# Reshaping a nanobody's loops against Pin4

The starting design was a 123-residue nanobody (VHH) with no reliably predicted way of sitting on its target, the peptidyl-prolyl cis-trans isomerase Pin4.

Target sequence: MAPKNNAKGGDKKGKGKDASEGDKGKGGGKGLKPATSINVRHILCEKFSKKEEALEKLRNGAKFDDVAREYSEDKARQGGSLGWKVRGSLNADFEKAAYELEPSTTANPKYVEVKTGFGYHIIMVEGRK

Starting nanobody: EVQLVESGGGLVQPGGSLRLSCAASGFTFSDYSMSWVRQAPGKGLEWIGTISKGGRTGYNPSLKSLVTISRDNSKNTLYLQMNSLRAEDTATYYCAASDSIIMSRHDLGDPYWGQGTTVTVSS

The two are predicted to dock like this:
């Protein structure tokens, strides 16, 4: 049986404090804080052409979860939501891409494409912790 | 009520083959991805593989050459074919039904589980 896990919350509100001075070290680069879990959605399509239709809807401003309900061949009824997933619990290529995403909302999604043995994925992340 | 019932387990000699079945009822079988997972005595769960509702499969790399997963949606039945069985394949074998297909050794989600069928590989 799969074990249940409870993680008690201790979230930290991000603070976008501008650093008006160049600090010593690396120039540029935006860093995501390290995370051990992500709240992730995806749209899965086995056919390339169906995935391209889904992408066109996203480019035209459709909400990610609405596109998932129409196009996704996995978790469509949940708007593509996989929920919170700990690092190491997802397909390796999918997970690598997902952990590089900045969090976003279904109304203004940031997303990436990955192909796995199950087909073509469009992935977004709603949270990191 | 959702039911998943595994069958086909038993005692088999090393080098033998076995086909397990999982009969599903109480949900629309063709809408779910299906997985096989096993648990050897005293060990944790080990994902064997998953078959999508469209029939595409993904396997645990360490088991890929030994197993084949198939499904027959007209019979609401999932199958696991195992070949060249070894003593370390002794385990309880579970089927699982989930509406998520992104699975790895640790990505079991919250599926419906079967009761399991025991396979013992022993001379």

All structures here were computed, and each replacement's effect was inferred from how a prediction model rated the interface, not measured. A script chose the replacements, and each trial was built on and compared with the best design so far, called the baseline. Residues are numbered sequentially along each chain, not by an antibody scheme, and CDR1, CDR2 and CDR3 are the binder's three variable loops.

## CDR2 and the front of CDR3

Trial 1 changed R to F at position 56 in CDR2 and D to F at position 99 in CDR3, and it ranked lower. Two charged side chains became aromatic rings, which generally need a matching surface to lie against. Neither version settled convincingly on the target, so no contact could explain the drop.

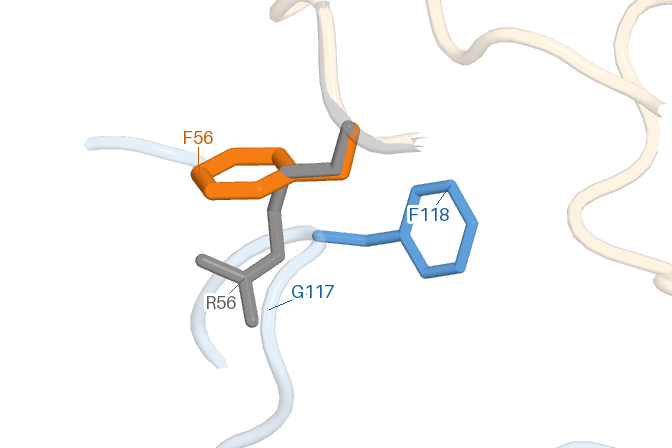
R to F at position 56, with the old binder laid onto the new pose, the old side chain in gray, the new one in orange and target G117 and F118 in blue. Each close-up shows one of several predicted models, with close polar atoms joined by dashes; the discussion ignores those that don't recur across predictions.

Trial 2 paired T to E at position 50 in CDR2 with D to Y at position 99. The pair was predicted to be harmful. In effect it moved a negative charge from CDR3 to CDR2, and the binder's placement remained uncertain.

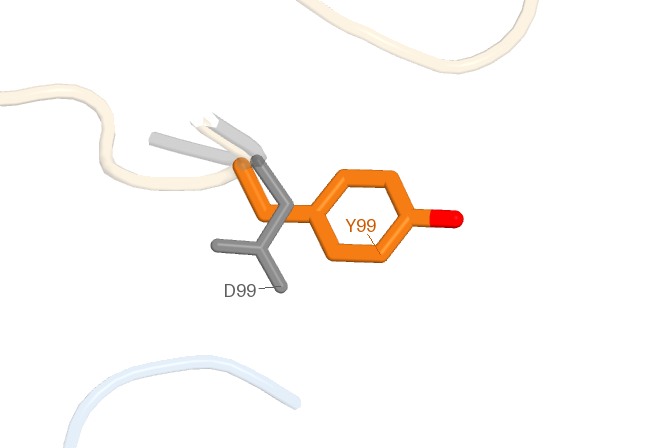
D to Y at position 99, with the old binder laid onto the new pose and no target residue close enough to draw.

In trial 3, T to S at position 50 and I to D at position 101 in CDR3 were expected to hurt. The first only removed a methyl group, while the second put an acid in place of a hydrophobic side chain. Without a dependable pose, neither could be singled out.

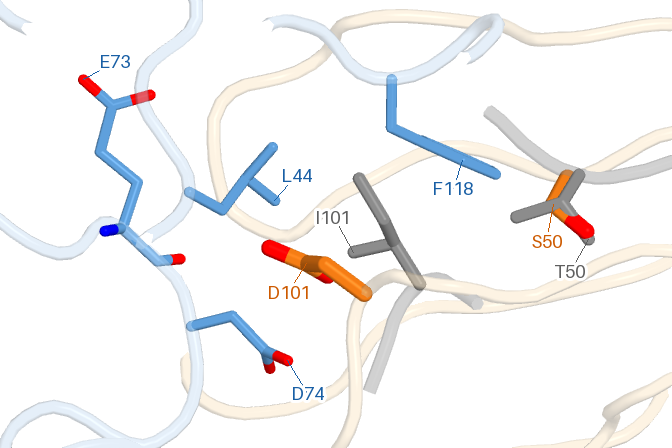
I to D at position 101 and T to S at position 50, with target L44, E73, D74 and F118.

Trial 4 combined D to S at position 31 in CDR1, S to A at position 100 and I to K at position 101. It ranked lower, again with no clear pose. Both signs of charge had now fared poorly at position 101, hinting at a preference for a nonpolar residue, though neither was tested alone.

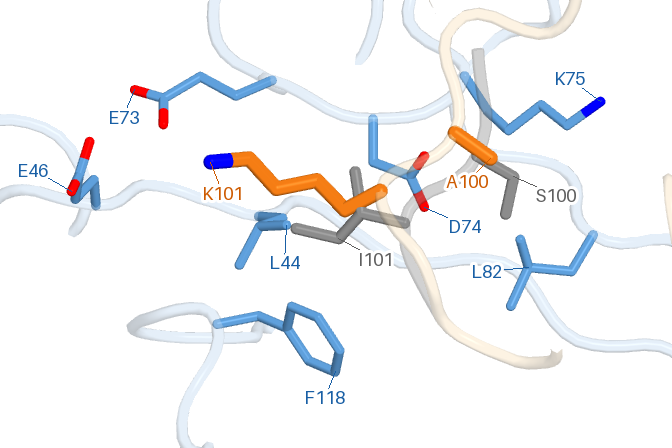
I to K at position 101 and S to A at position 100, with target residues including D74, K75 and F118.

For trial 5, the replacements were T to W at position 57 and I to S at position 102, and they were predicted to be harmful. CDR2 gained a large ring while CDR3 lost hydrophobic surface. The modelled complex was too uncertain to show which mattered.

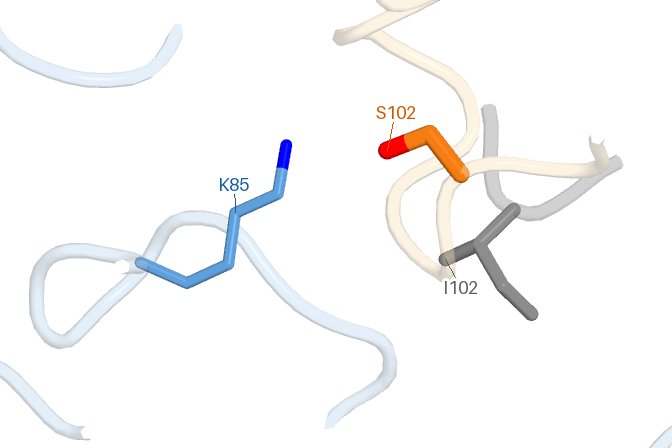
I to S at position 102 near target K85, with the old binder laid onto the new pose.

## CDR2 and the length of CDR3

Trial 6 changed R to P at position 56 and D to Y at position 107, and the design ranked lower. Proline restricts the backbone and cannot donate a backbone hydrogen bond, so it may have disturbed CDR2. No trustworthy contacts were available to check that idea.

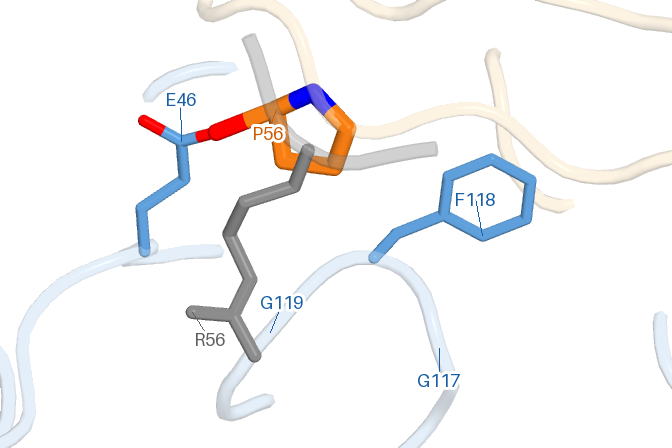
R to P at position 56, with target E46, G117, F118 and G119.

Trial 7 stayed within CDR2, with S to N at position 52 and R to S at position 56. Together they were expected to hurt. The loop remained polar but lost arginine's reach and positive charge, and the binder still had no definite site.

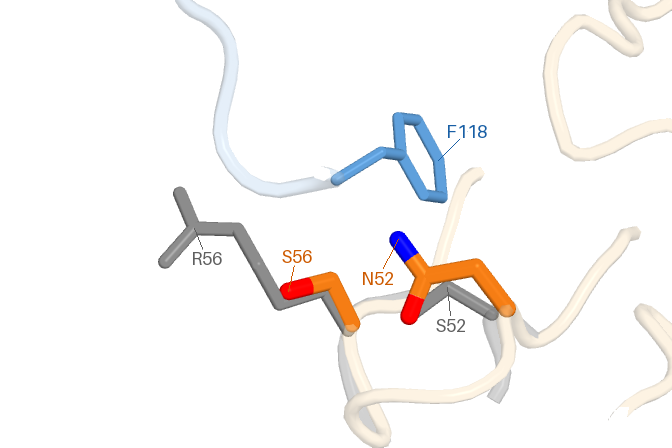
R to S at position 56 and S to N at position 52 near target F118, with the old binder laid onto the new pose.

R to N at position 56 and D to L at position 107 made up trial 8, which ranked lower and left the pose unresolved. Designs with a ring, a proline or a small polar residue at position 56 had all lost ground. That suggested arginine was worth keeping, although each carried a second replacement.

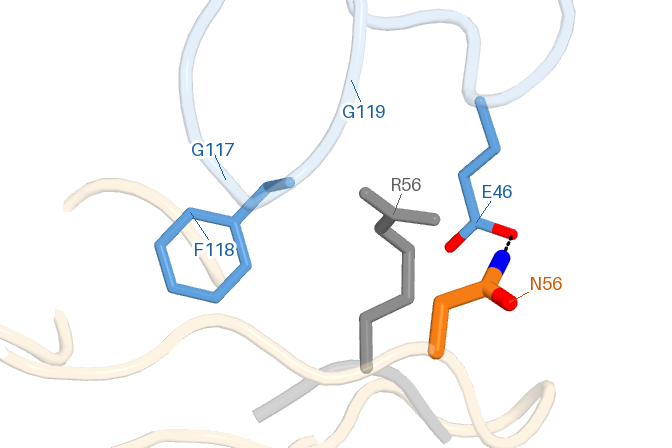
R to N at position 56, with target E46, G117, F118 and G119.

Trial 9 made three CDR3 replacements: S to G at position 100, I to V at position 101 and G to A at position 109. The set was predicted to be harmful. Adding one glycine and removing another can change where a loop bends, but the uncertain structure offered no explanation.

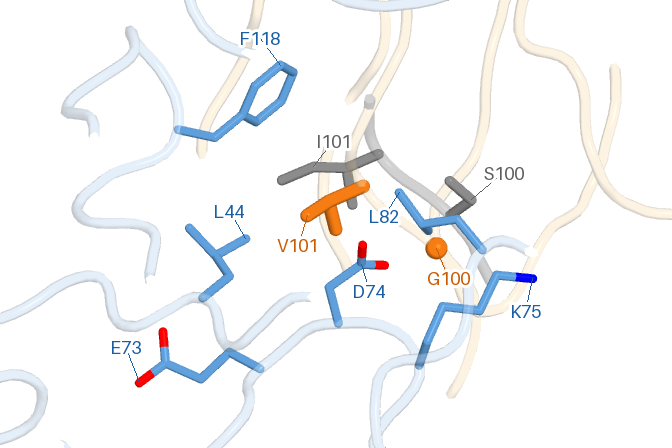
I to V at position 101 and S to G at position 100, with target residues including D74, K75 and F118.

Trial 10 brought together S to Y at position 52, R to N at position 56 and S to T at position 104, and it ranked lower. It added bulk to both loops and once more removed the binder's R56. There were no reliable contacts to interpret.

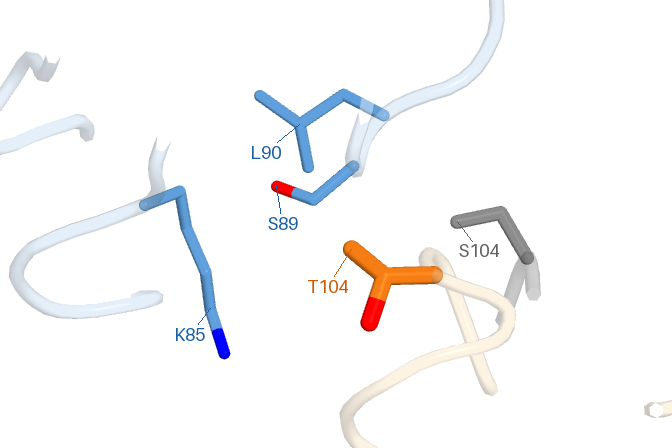
S to T at position 104 near target K85, S89 and L90, with the old binder laid onto the new pose.

In trial 11, I to S at position 101 and H to Y at position 106 were expected to hurt. The pose stayed doubtful, so the cause was unclear, though serine was another polar substitute for a hydrophobic residue at position 101. The starting design remained the baseline.

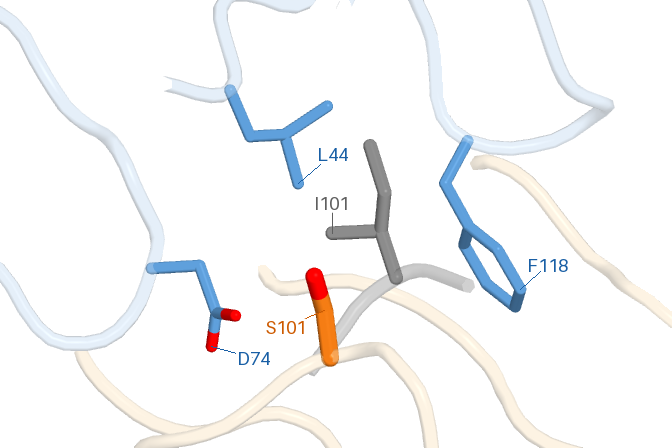
I to S at position 101, with target L44, D74 and F118.

Trial 12 combined S to A at position 33 in CDR1, I to V at position 101 and I to M at position 102. It ranked higher and became the baseline, with a pose clear enough to read. The binder's V101 lay against target F118 and made a backbone hydrogen bond to target D74. Next to it, M102 nestled against target H42, L82 and F94, while the binder's A33 had no consistent contact.

Methionine is longer and more flexible than isoleucine, which plausibly let it fit that largely hydrophobic patch. Valine at position 101 had also appeared in trial 9, so it did not guarantee a gain. An indirect effect of A33 was possible too, and the credit belonged to the three together.

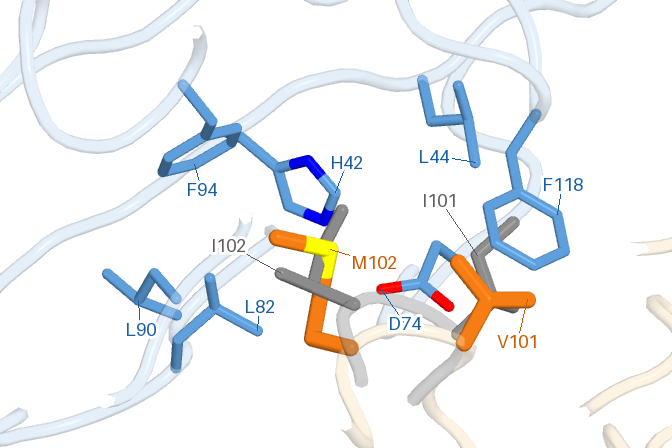
I to M at position 102 and I to V at position 101, with target residues including H42, D74, L82, F94 and F118.

## CDR2 and the flanks of CDR3

Trial 13 changed G to S at position 54 and D to E at position 99. The pair was predicted to be helpful, and both were carried forward. The binder's G54 had only grazed target E46, whereas S54 hydrogen-bonded to it, a natural pairing for a small hydroxyl side chain and an acid.

Position 99 lost contacts. D99 had rested against target K75, with a salt bridge (a pairing of opposite charges) and a hydrogen bond between their backbones. The longer E99 merely brushed target D74, K75 and Q78. The pose also shifted, and the binder's framework residue W113 came away from target P3. The new hydrogen bond may have outweighed these losses, but the contacts alone did not account for the gain.

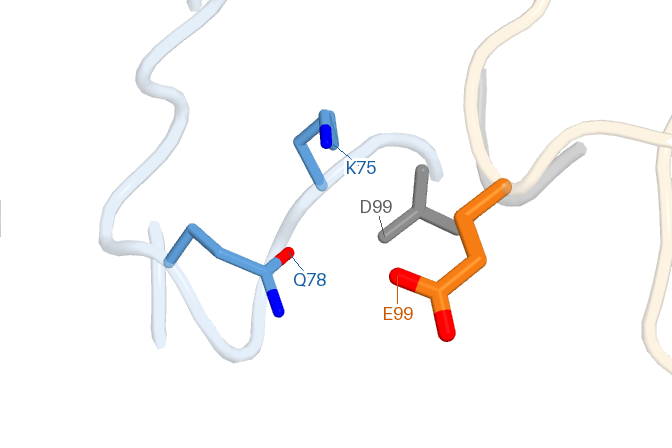
D to E at position 99, with target K75 and Q78.

With S to I at position 52 and T to M at position 57, trial 14 ranked far lower. In the baseline, the binder's S52 sat against target F118, and its T57 lightly touched target G117 and F118. After the replacements, the binder could no longer be placed with confidence. Hydrophobic residues might seem suited to a nearby phenylalanine, but larger ones may have crowded a spot where small side chains already fitted.

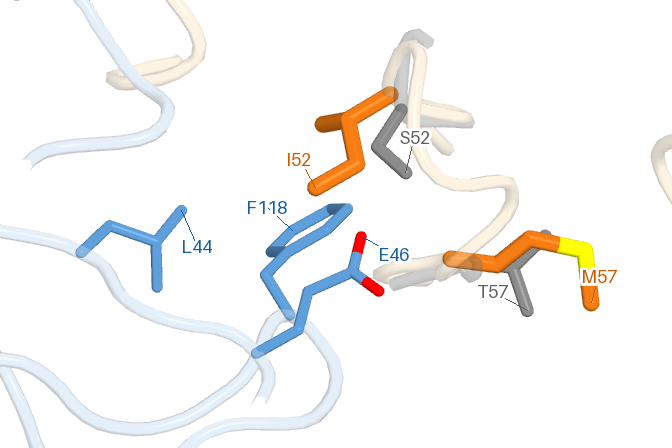
S to I at position 52 and T to M at position 57, laid onto the earlier design's pose beside target L44, E46 and F118.

Trial 15 changed R to L at position 105 and P to A at position 111, both in CDR3. These were expected to help and joined the baseline. The binder's R105 had made only glancing contact with target G88, and L105 made no lasting contact. Position 111 had no steady partner before or after.

The new contacts appeared in the binder's framework. Its Q39 hydrogen-bonded to the backbone of target K4, while its L45 lay against target P3 and made a backbone hydrogen bond to target N5. Removing a charge and a rigid proline may have let CDR3 settle differently and accommodate the target's N-terminal tail, though the two effects could not be separated.

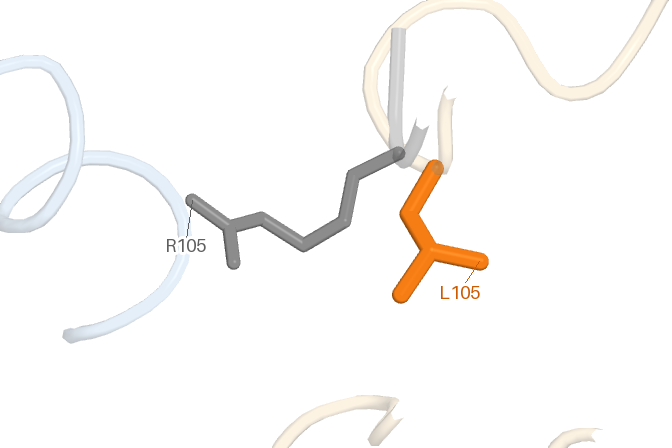
R to L at position 105, with the old binder laid onto the new pose and no target residue near enough to draw.

## The hydrophobic patch and its charged neighbors

Trial 16 combined M to I at position 102 with H to Y at position 106. It ranked lower, so the baseline stood. The binder's M102 had been touching target L82, L90 and F94, and I102 kept those neighbors and added target H121. The binder's H106 had rested on target V86 and S89, but Y106 kept only S89.

Elsewhere, binder S104 gained a hydrogen bond to target S89, and binder L45 lost its backbone hydrogen bond to target N5. The lost contacts may have mattered more than the new ones, or branched isoleucine may have fitted less comfortably than methionine. Touching more residues need not mean a better fit.

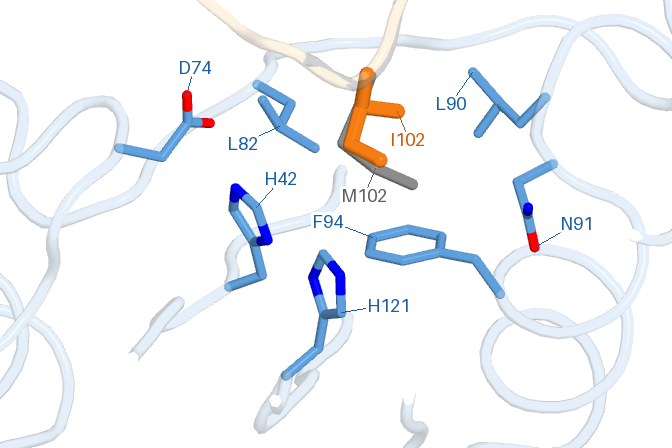
M to I at position 102, with target residues including L82, L90, F94 and H121.

In trial 17, E to A at position 99 and V to R at position 101 were predicted to be very harmful. In the current baseline, the binder's E99 formed a salt bridge with target K75, and its V101 still met target F118 and D74. The variant had no dependable pose. Alanine could not keep the salt bridge, and arginine put a long, charged side chain where a compact nonpolar one had fitted. Either could have caused the drop, and neither was kept.

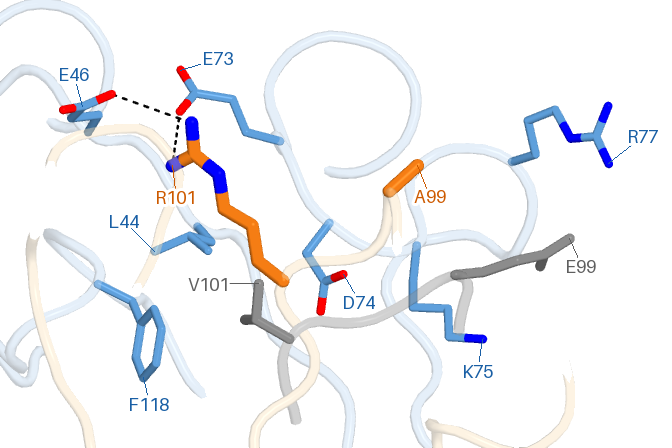
V to R at position 101 and E to A at position 99, with target residues including D74, K75 and F118.

Trial 18 changed S to K at position 54 and T to Y at position 57. The design ranked lower and was set aside. Lysine might look like a good partner for acidic residues, but the binder's K54 only skimmed target E46 and E73, and the hydrogen bond from S54 to E46 was gone. The binder's Y57 touched target G117 and F118 just as lightly as threonine had, and the pose shifted. A well-placed hydrogen bond may have been worth more here than a loosely placed opposite charge.

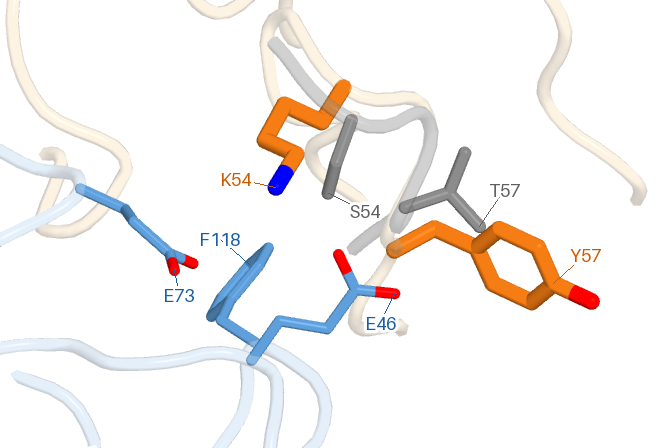
S to K at position 54 and T to Y at position 57, with target E46, E73 and F118.

## The whole interface

The best design came from trial 15 and carried A33, S54, E99, V101, M102, L105 and A111. It ranked far higher than the start, although its predicted interface was only moderately confident.

Final nanobody: EVQLVESGGGLVQPGGSLRLSCAASGFTFSDYAMSWVRQAPGKGLEWIGTISKSGRTGYNPSLKSLVTISRDNSKNTLYLQMNSLRAEDTATYYCAASESVMMSLHDLGDAYWGQGTTVTVSS

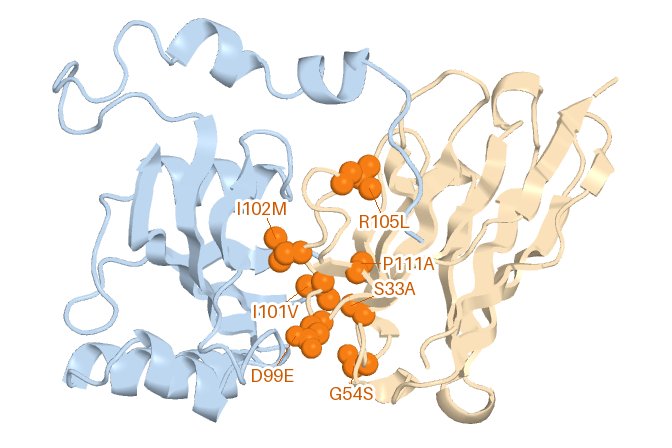
The final complex, with the target in pale blue, the binder in pale orange and the side chains that differ from the start as orange spheres.

The predictions favored a hydrophobic center in CDR3: a compact valine at position 101 against target F118, and a flexible methionine at 102 against target L82, L90 and F94. Polar residues surrounded it. The binder's acidic E99 and D110 paired with target K75 and K85 respectively, its S100 hydrogen-bonded to target D74, and its H106 rested on target V86 and S89.

In CDR2, the favored design used a small hydrogen-bonding serine at position 54 and an arginine at 56 to engage target E46. That arginine also hydrogen-bonded to the backbone of target G117 and joined the binder's T50 against target F118. The binder's Q39, L45, Y94, L108 and W113 met the target's N-terminal tail, though none was tested by replacement.

The predictions disfavored designs that removed the binder's R56, lost the acid at 99, put a polar or charged residue at 101, placed tyrosine at 106, or enlarged positions 52 and 57. Because every trial changed several residues, these were patterns across combinations. They pointed toward close nonpolar packing at the center, matched charges around it, and small side chains at binder positions 52, 54 and 57.